Biochemist: This site on bacterial acyl carrier protein sets greasy side chains among carboxylates and hydroxyls. How does a binder cover the first kind without stranding the others away from water? We begin with a 94-residue minibinder.

Target: MSNALKTSIREFVEASFLFREGRNGLTNEESLLAAGLIDSTGILELVEHLETNFGITVEDDEIVPENLDSIDLIAAYVARKHGAKITGIAV

Starting binder: SKEAIFDAYEARFEALADAFREKVKEQIKERGMSEEEGRIYLARGDRLHRIMAGAFRLLKWILDQKGATEEEIRKRLDDFLANFIKFAKKFRAN

Structural biologist: The binder meets that surface with its second and third helices. Every structure and outcome here is computed, with no measurement behind it. Each round is compared with the parent, the best design so far.

Biochemist: Give me a call on I51K, K75A and F87S together: keep, cut, or indifferent?

Structural biologist: Indifferent; predicted binding is about flat, so the parent stays. Binder Ile51 lies against target Leu44, Val47 and Ile63, whereas lysine makes a salt bridge to target Glu51. Binder positions 48 and 87 lose target Leu44, and position 75 has no steady contact either way. The charge pair may offset the lost packing.

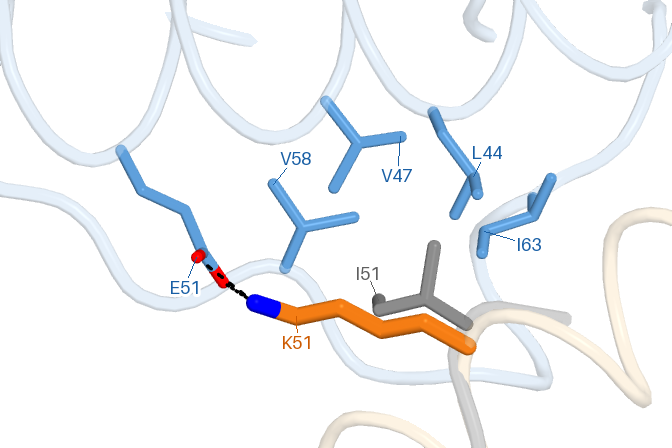
I51K is shown near target Val47 and Glu51, with the old side chain gray, the new one orange and target residues blue. Dashes in these pictures mark polar contacts in a single prediction; some don't hold up in repeat predictions, and the text doesn't count them.

Biochemist: Would R47H be a step backward?

Structural biologist: No, a predicted step forward, and it joins the parent. Arginine's salt bridge to target Glu51 gives way to a hydrogen bond and packing against the same residue, while binder Ile51 gains target Val58. The compact ring may allow a closer fit.

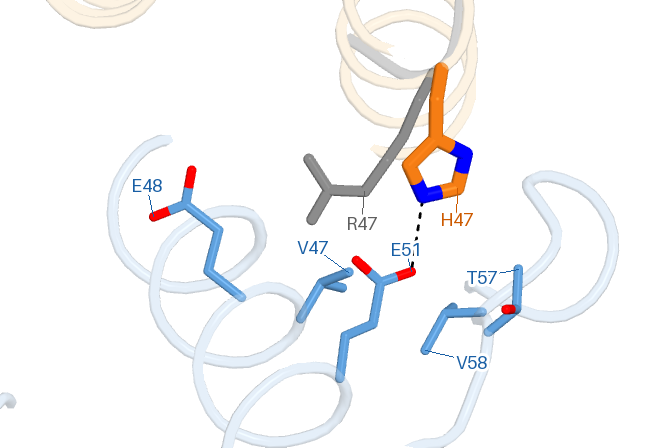
R47H is shown with target Glu51, Thr57 and Val58.

Biochemist: Does N83L weaken or strengthen the grip?

Structural biologist: It weakens the modelled grip and is dropped. Binder Asn83, on the third helix, touches and hydrogen-bonds to target Thr41. Leucine cannot make that bond, but the variant has no reliable placement, so the cause is uncertain.

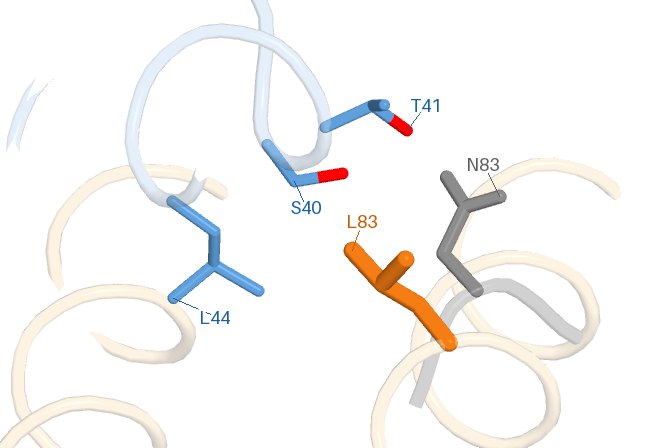
N83L is shown with target Ser40, Thr41 and Leu44.

Biochemist: Does combining L59H, N83L and F87S leave binding intact?

Structural biologist: Yes, and predicted binding improves, so all three carry forward. Binder His59 rests on target Ser40, which leucine only grazed. Binder Leu83 gives up the hydrogen bond but covers target Ser40, Thr41 and Leu44, while shrinking binder Phe87 largely vacates the latter two. Since N83L alone loses ground, context matters: perhaps serine makes room for it, though no single swap can take the credit.

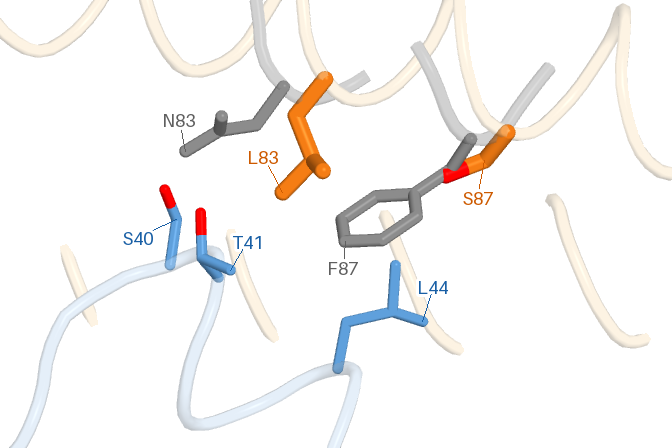
N83L and F87S are shown with target Ser40, Thr41 and Leu44.

Biochemist: Which better describes the H47R variant: stronger than the parent, or weaker?

Structural biologist: Weaker, by prediction, so histidine stays. Arginine regains the salt bridge to target Glu51 and bonds to the backbone of target Val58, but binder Ile51 loses target Val47 and Val58. That neighboring packing seems to outweigh the polar gains.

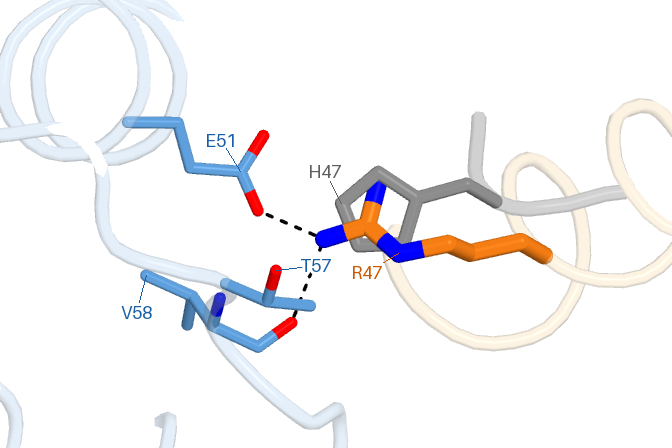
H47R is shown with target Glu51 and Val58.

Biochemist: Your call on A55L: keep, cut, or indifferent?

Structural biologist: Keep; computed binding improves. Binder Ala55, on the second helix, reaches only target Ile43. Leucine also covers target Ser40, to which binder His59 gains a hydrogen bond. The larger side chain probably fills spare space.

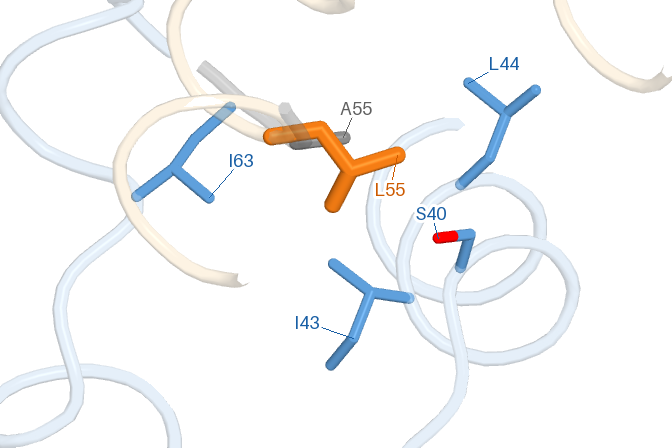
A55L is shown with target Ser40 and Ile43.

Biochemist: Would L55Y set the binder back?

Structural biologist: Yes, predicted binding worsens sharply. Leucine fits against target Ser40 and Ile43, whereas the tyrosine variant cannot be placed with confidence. Its long, rigid ring may exceed the available room.

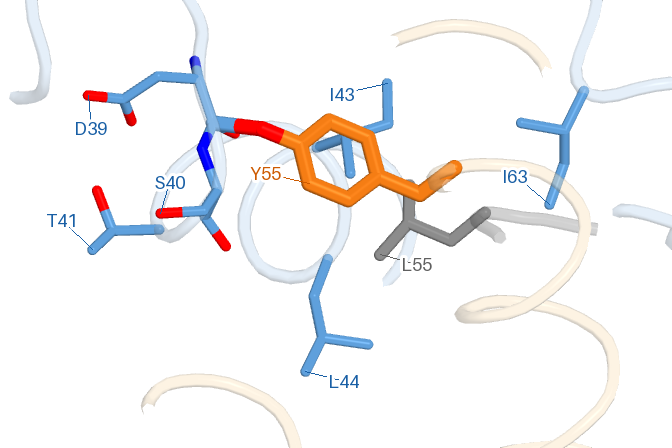
L55Y is shown with target Ser40, Ile43 and Leu44.

Biochemist: Does M52L loosen or tighten the hold?

Structural biologist: Neither; the modelled hold is essentially unchanged, and methionine stays. Binder Met52 leans on target Leu44, which the replacement only brushes. Binder Leu55 shifts its contact from target Ser40 to Leu44, possibly compensating.

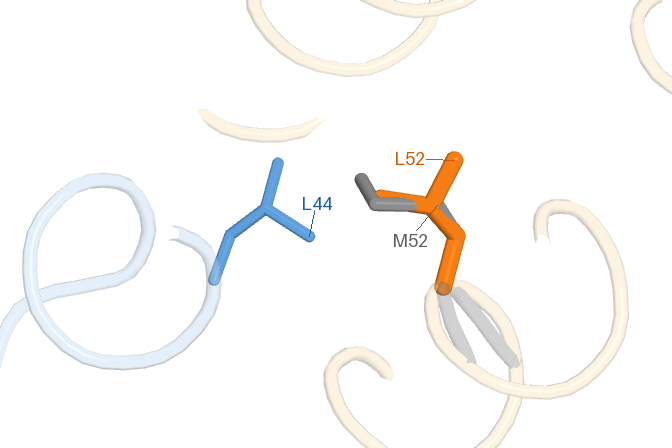
M52L is shown with target Leu44.

Biochemist: Do I51K, L55I and S87F together leave binding intact?

Structural biologist: No, they impair predicted binding, and the parent stands. Binder Lys51 keeps target Val47 and pairs with Glu51, but loses Val58 and Ile63. Binder His47 also stops packing against that glutamate. Meanwhile binder Ile55 adds target Leu44 and Ile63, and binder Phe87 returns to target Leu44. This round alone cannot assign the blame.

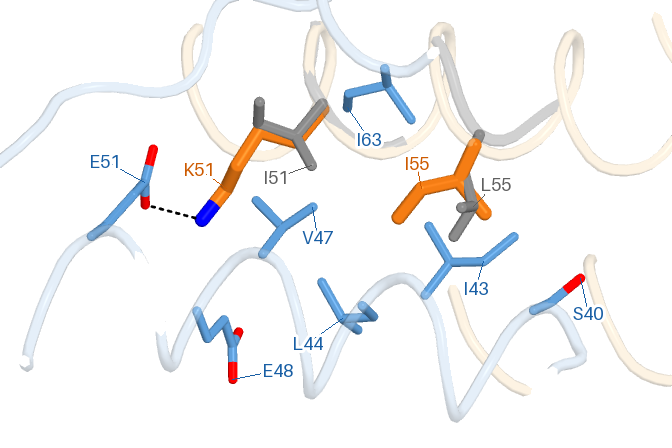
I51K and L55I are shown with target Ile43, Val47, Glu51 and Ile63.

Biochemist: Is the variant with M52F, L58I and H59R a stronger binder than the parent, or a weaker one?

Structural biologist: A far weaker one in the prediction. In the parent, binder Met52 meets target Leu44, binder Leu58 meets target Ile63 and Pro65, and binder His59 touches target Asp39 and hydrogen-bonds to Ser40. The variant has no dependable bound arrangement, so its contacts cannot identify a culprit.

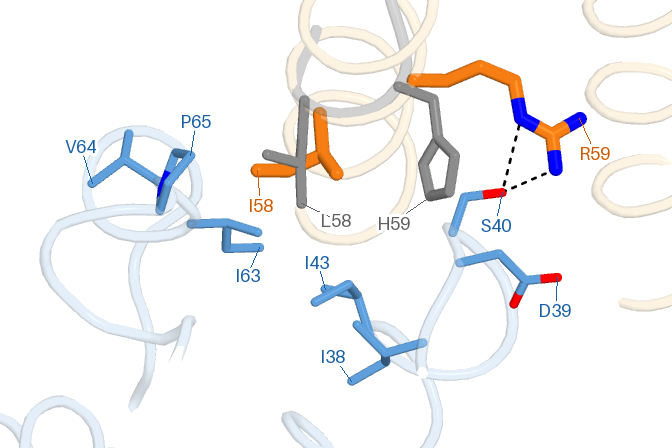
L58I and H59R are shown with target Asp39, Ser40, Ile63 and Pro65.

Biochemist: Keep, cut, or indifferent on L55I alone?

Structural biologist: Keep; expected binding improves. Isoleucine retains target Ser40 and Ile43 and adds Leu44 and Ile63. It is leucine's size but branches nearer the backbone, so shape is the likely advantage. The earlier loss with this swap therefore points to its companions, I51K, S87F or both.

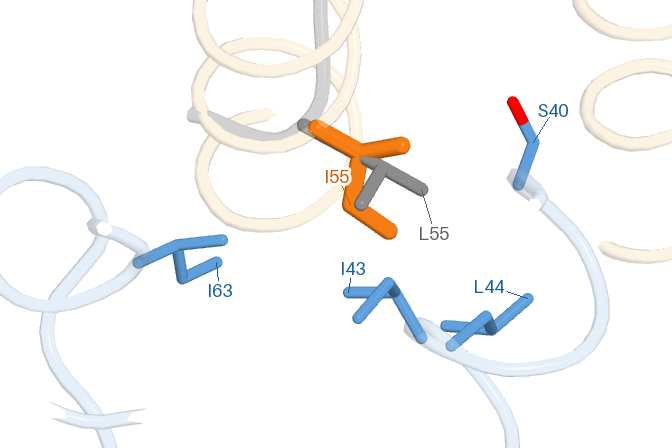
L55I is shown with target Ser40, Ile43, Leu44 and Ile63.

Biochemist: Would L58T be a step backward?

Structural biologist: Yes, a large one for predicted binding. Binder Leu58 spans target Ile43, Ile63 and Pro65; threonine instead hydrogen-bonds to the backbone of target Ile63. Binder Trp61 and Ile62 also lose target Leu33 and Ile38, respectively. A polar bond apparently cannot replace that hydrophobic cover.

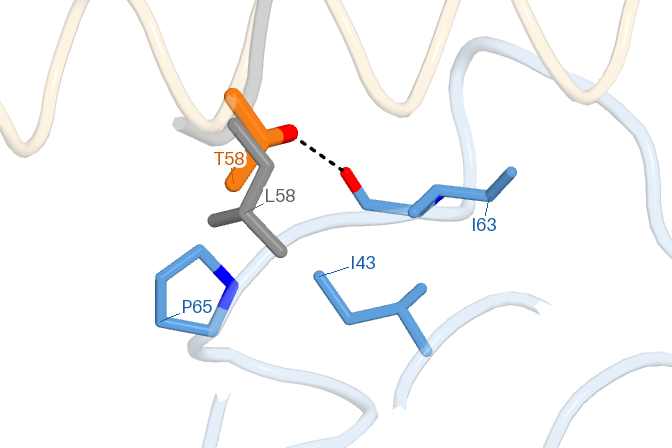
L58T is shown with target Ile43, Ile63 and Pro65.

Biochemist: Does R50P weaken or strengthen the grip?

Structural biologist: It greatly weakens the computed grip. Both residues sit against target Asp60, and binder Arg57 even gains a bond to that residue's backbone, so contacts do not explain it. Proline lacks a backbone amide hydrogen and may disrupt the second helix.

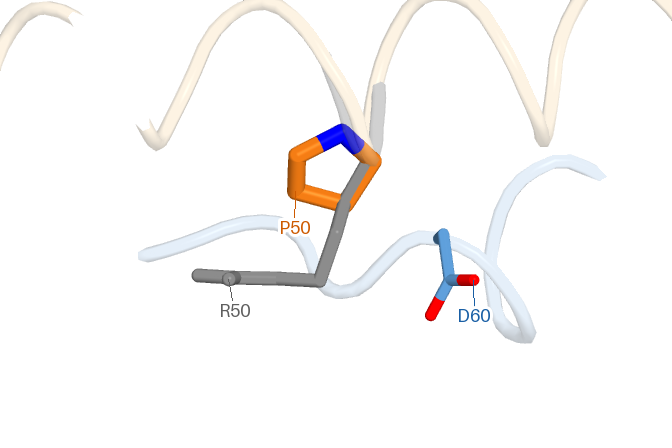
R50P is shown with target Asp60.

Biochemist: Is binding intact after H47F, I51K and H59L?

Structural biologist: No, it is predicted to suffer. Binder Phe47 touches target Thr57, giving up histidine's bond to target Glu51. Binder Lys51 again trades target Val58 and Ile63 for a salt bridge. Binder Leu59 only skims target Ser40, where histidine bonded to the backbone and covered target Ile38 through Ser40. Any of these losses could contribute.

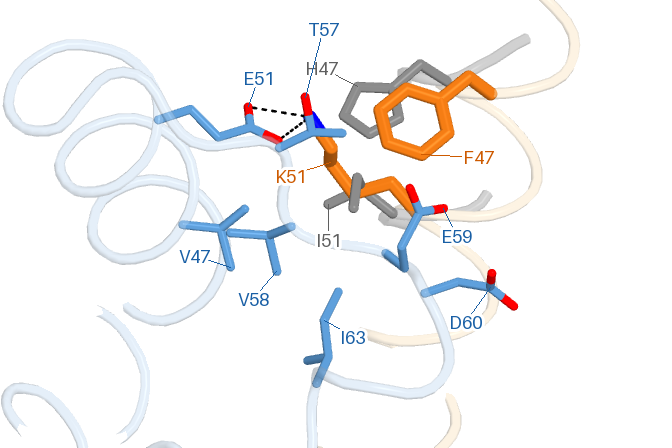
I51K and H47F are shown with target Glu51, Thr57, Val58 and Ile63.

Biochemist: Which describes L83Y: stronger than the parent, or weaker?

Structural biologist: Much weaker, as modelled. Tyrosine keeps target Thr41 and Leu44 but loses Ser40, while binder Leu48 gains target Leu44. Those modest shifts hardly explain so large a drop; the bulky ring may fit poorly.

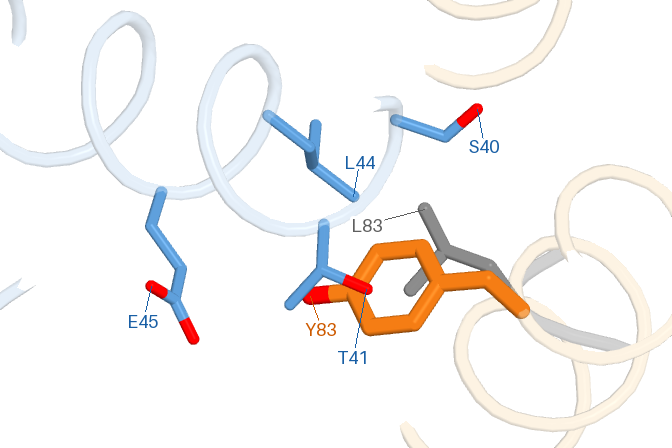
L83Y is shown with target Ser40, Thr41 and Leu44.

Biochemist: Give me a call on M52L now that the parent has Ile55.

Structural biologist: Indifferent; predicted binding is about level, and the parent stays. Leucine again makes only glancing contact with target Leu44, suggesting that methionine's closer packing adds little.

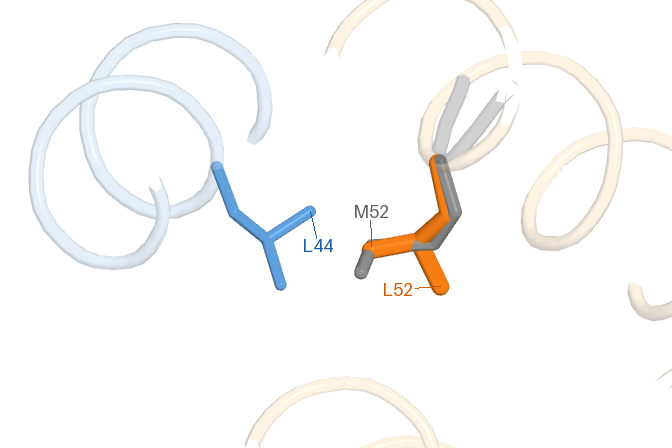
M52L is shown beside target Leu44.

Biochemist: Would L48W move the binder backward?

Structural biologist: No, the prediction is more like standing still, so leucine remains. Either side chain scarcely reaches target Leu44. This second-helix position seems peripheral enough to tolerate bulk without profiting from it.

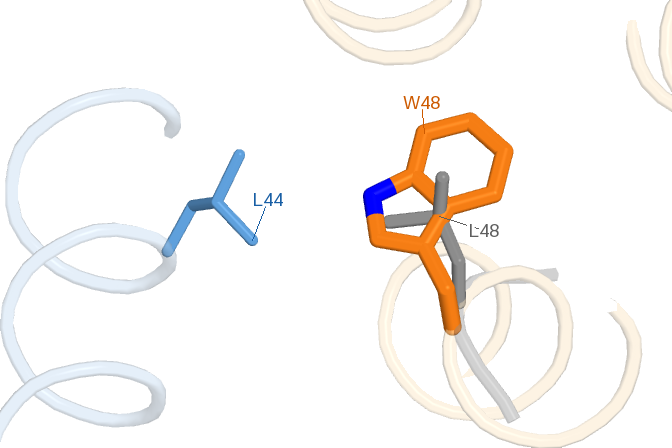
L48W is shown with target Leu44.

Biochemist: Does G54L loosen or tighten the hold?

Structural biologist: It loosens the predicted hold severely. Binder Gly54 lightly touches target Asp60 and Ile63, and the leucine variant finds no trustworthy placement. Having no side chain probably lets the helix approach that target loop closely.

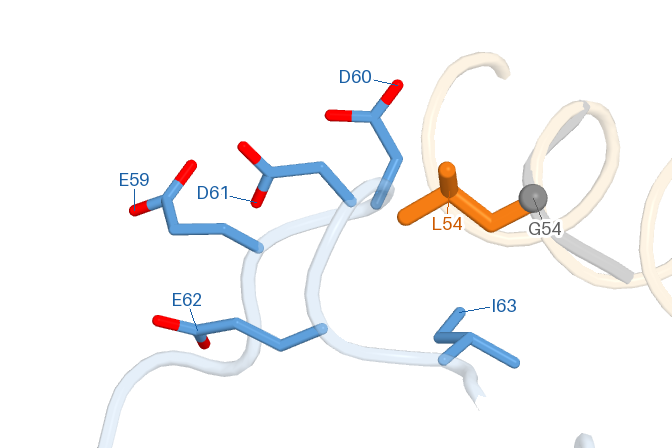
G54L is shown laid onto the earlier design's pose, near target Asp60 and Ile63.

Biochemist: Does F80S leave binding intact?

Structural biologist: No, it impairs computed binding. Binder Phe80, on the third helix, only grazes target Ser40. Serine hydrogen-bonds to it, but binder His59 loses its backbone bond there and its packing against target Asp39 and Ser40. The phenyl ring may help hold that histidine in place.

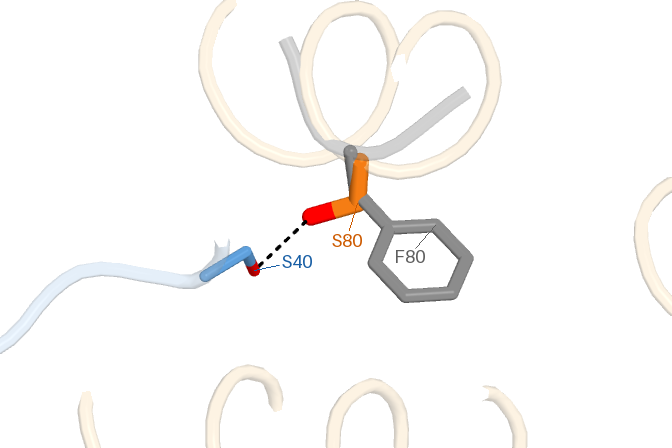
F80S is shown with target Ser40.

Biochemist: Which design comes out best overall?

Structural biologist: The one carrying R47H, A55I, L59H, N83L and F87S. Its predicted binding is far better than the starting design's, and its interface is modelled with confidence.

Final binder: SKEAIFDAYEARFEALADAFREKVKEQIKERGMSEEEGRIYLARGDHLHRIMAGIFRLHKWILDQKGATEEEIRKRLDDFLALFIKSAKKFRAN

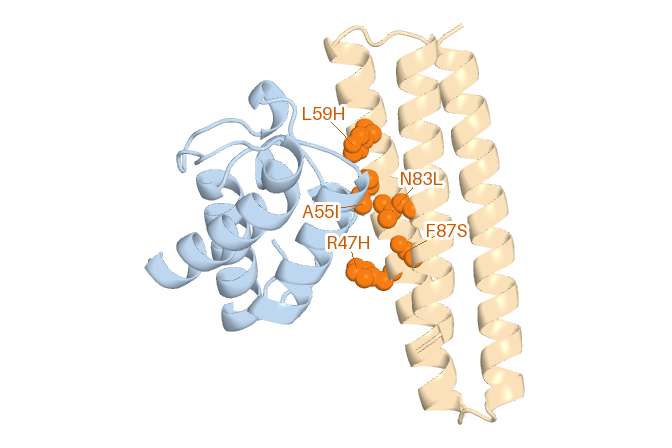
The final complex is shown with the target pale blue, the binder pale orange and side chains that differ from the start as orange spheres.

Biochemist: So what does this target want from a binder?

Structural biologist: The predictions favor an aliphatic core on the second helix: binder Ile51, Ile55 and Leu58, covering target Ile43, Leu44, Val47, Val58, Ile63 and Pro65. Binder Trp61 and Ile62 extend that cover to target Leu33 and Ile38.

Around the core, they favor binder His47 against target Glu51. Binder His59 and Leu83 near target Ser40 are favored as a set with binder Ser87. Binder Arg50 and Arg57 meet target Asp60, while binder Gly54 seems to provide clearance and Phe80 indirect support. Binder positions 48 and 52 tolerate the single swaps tried.

The predictions disfavor tyrosine at binder positions 55 and 83, leucine's bulk at 54, proline at 50, and new polar bonds that cost packing, as with threonine at 58 or serine at 80.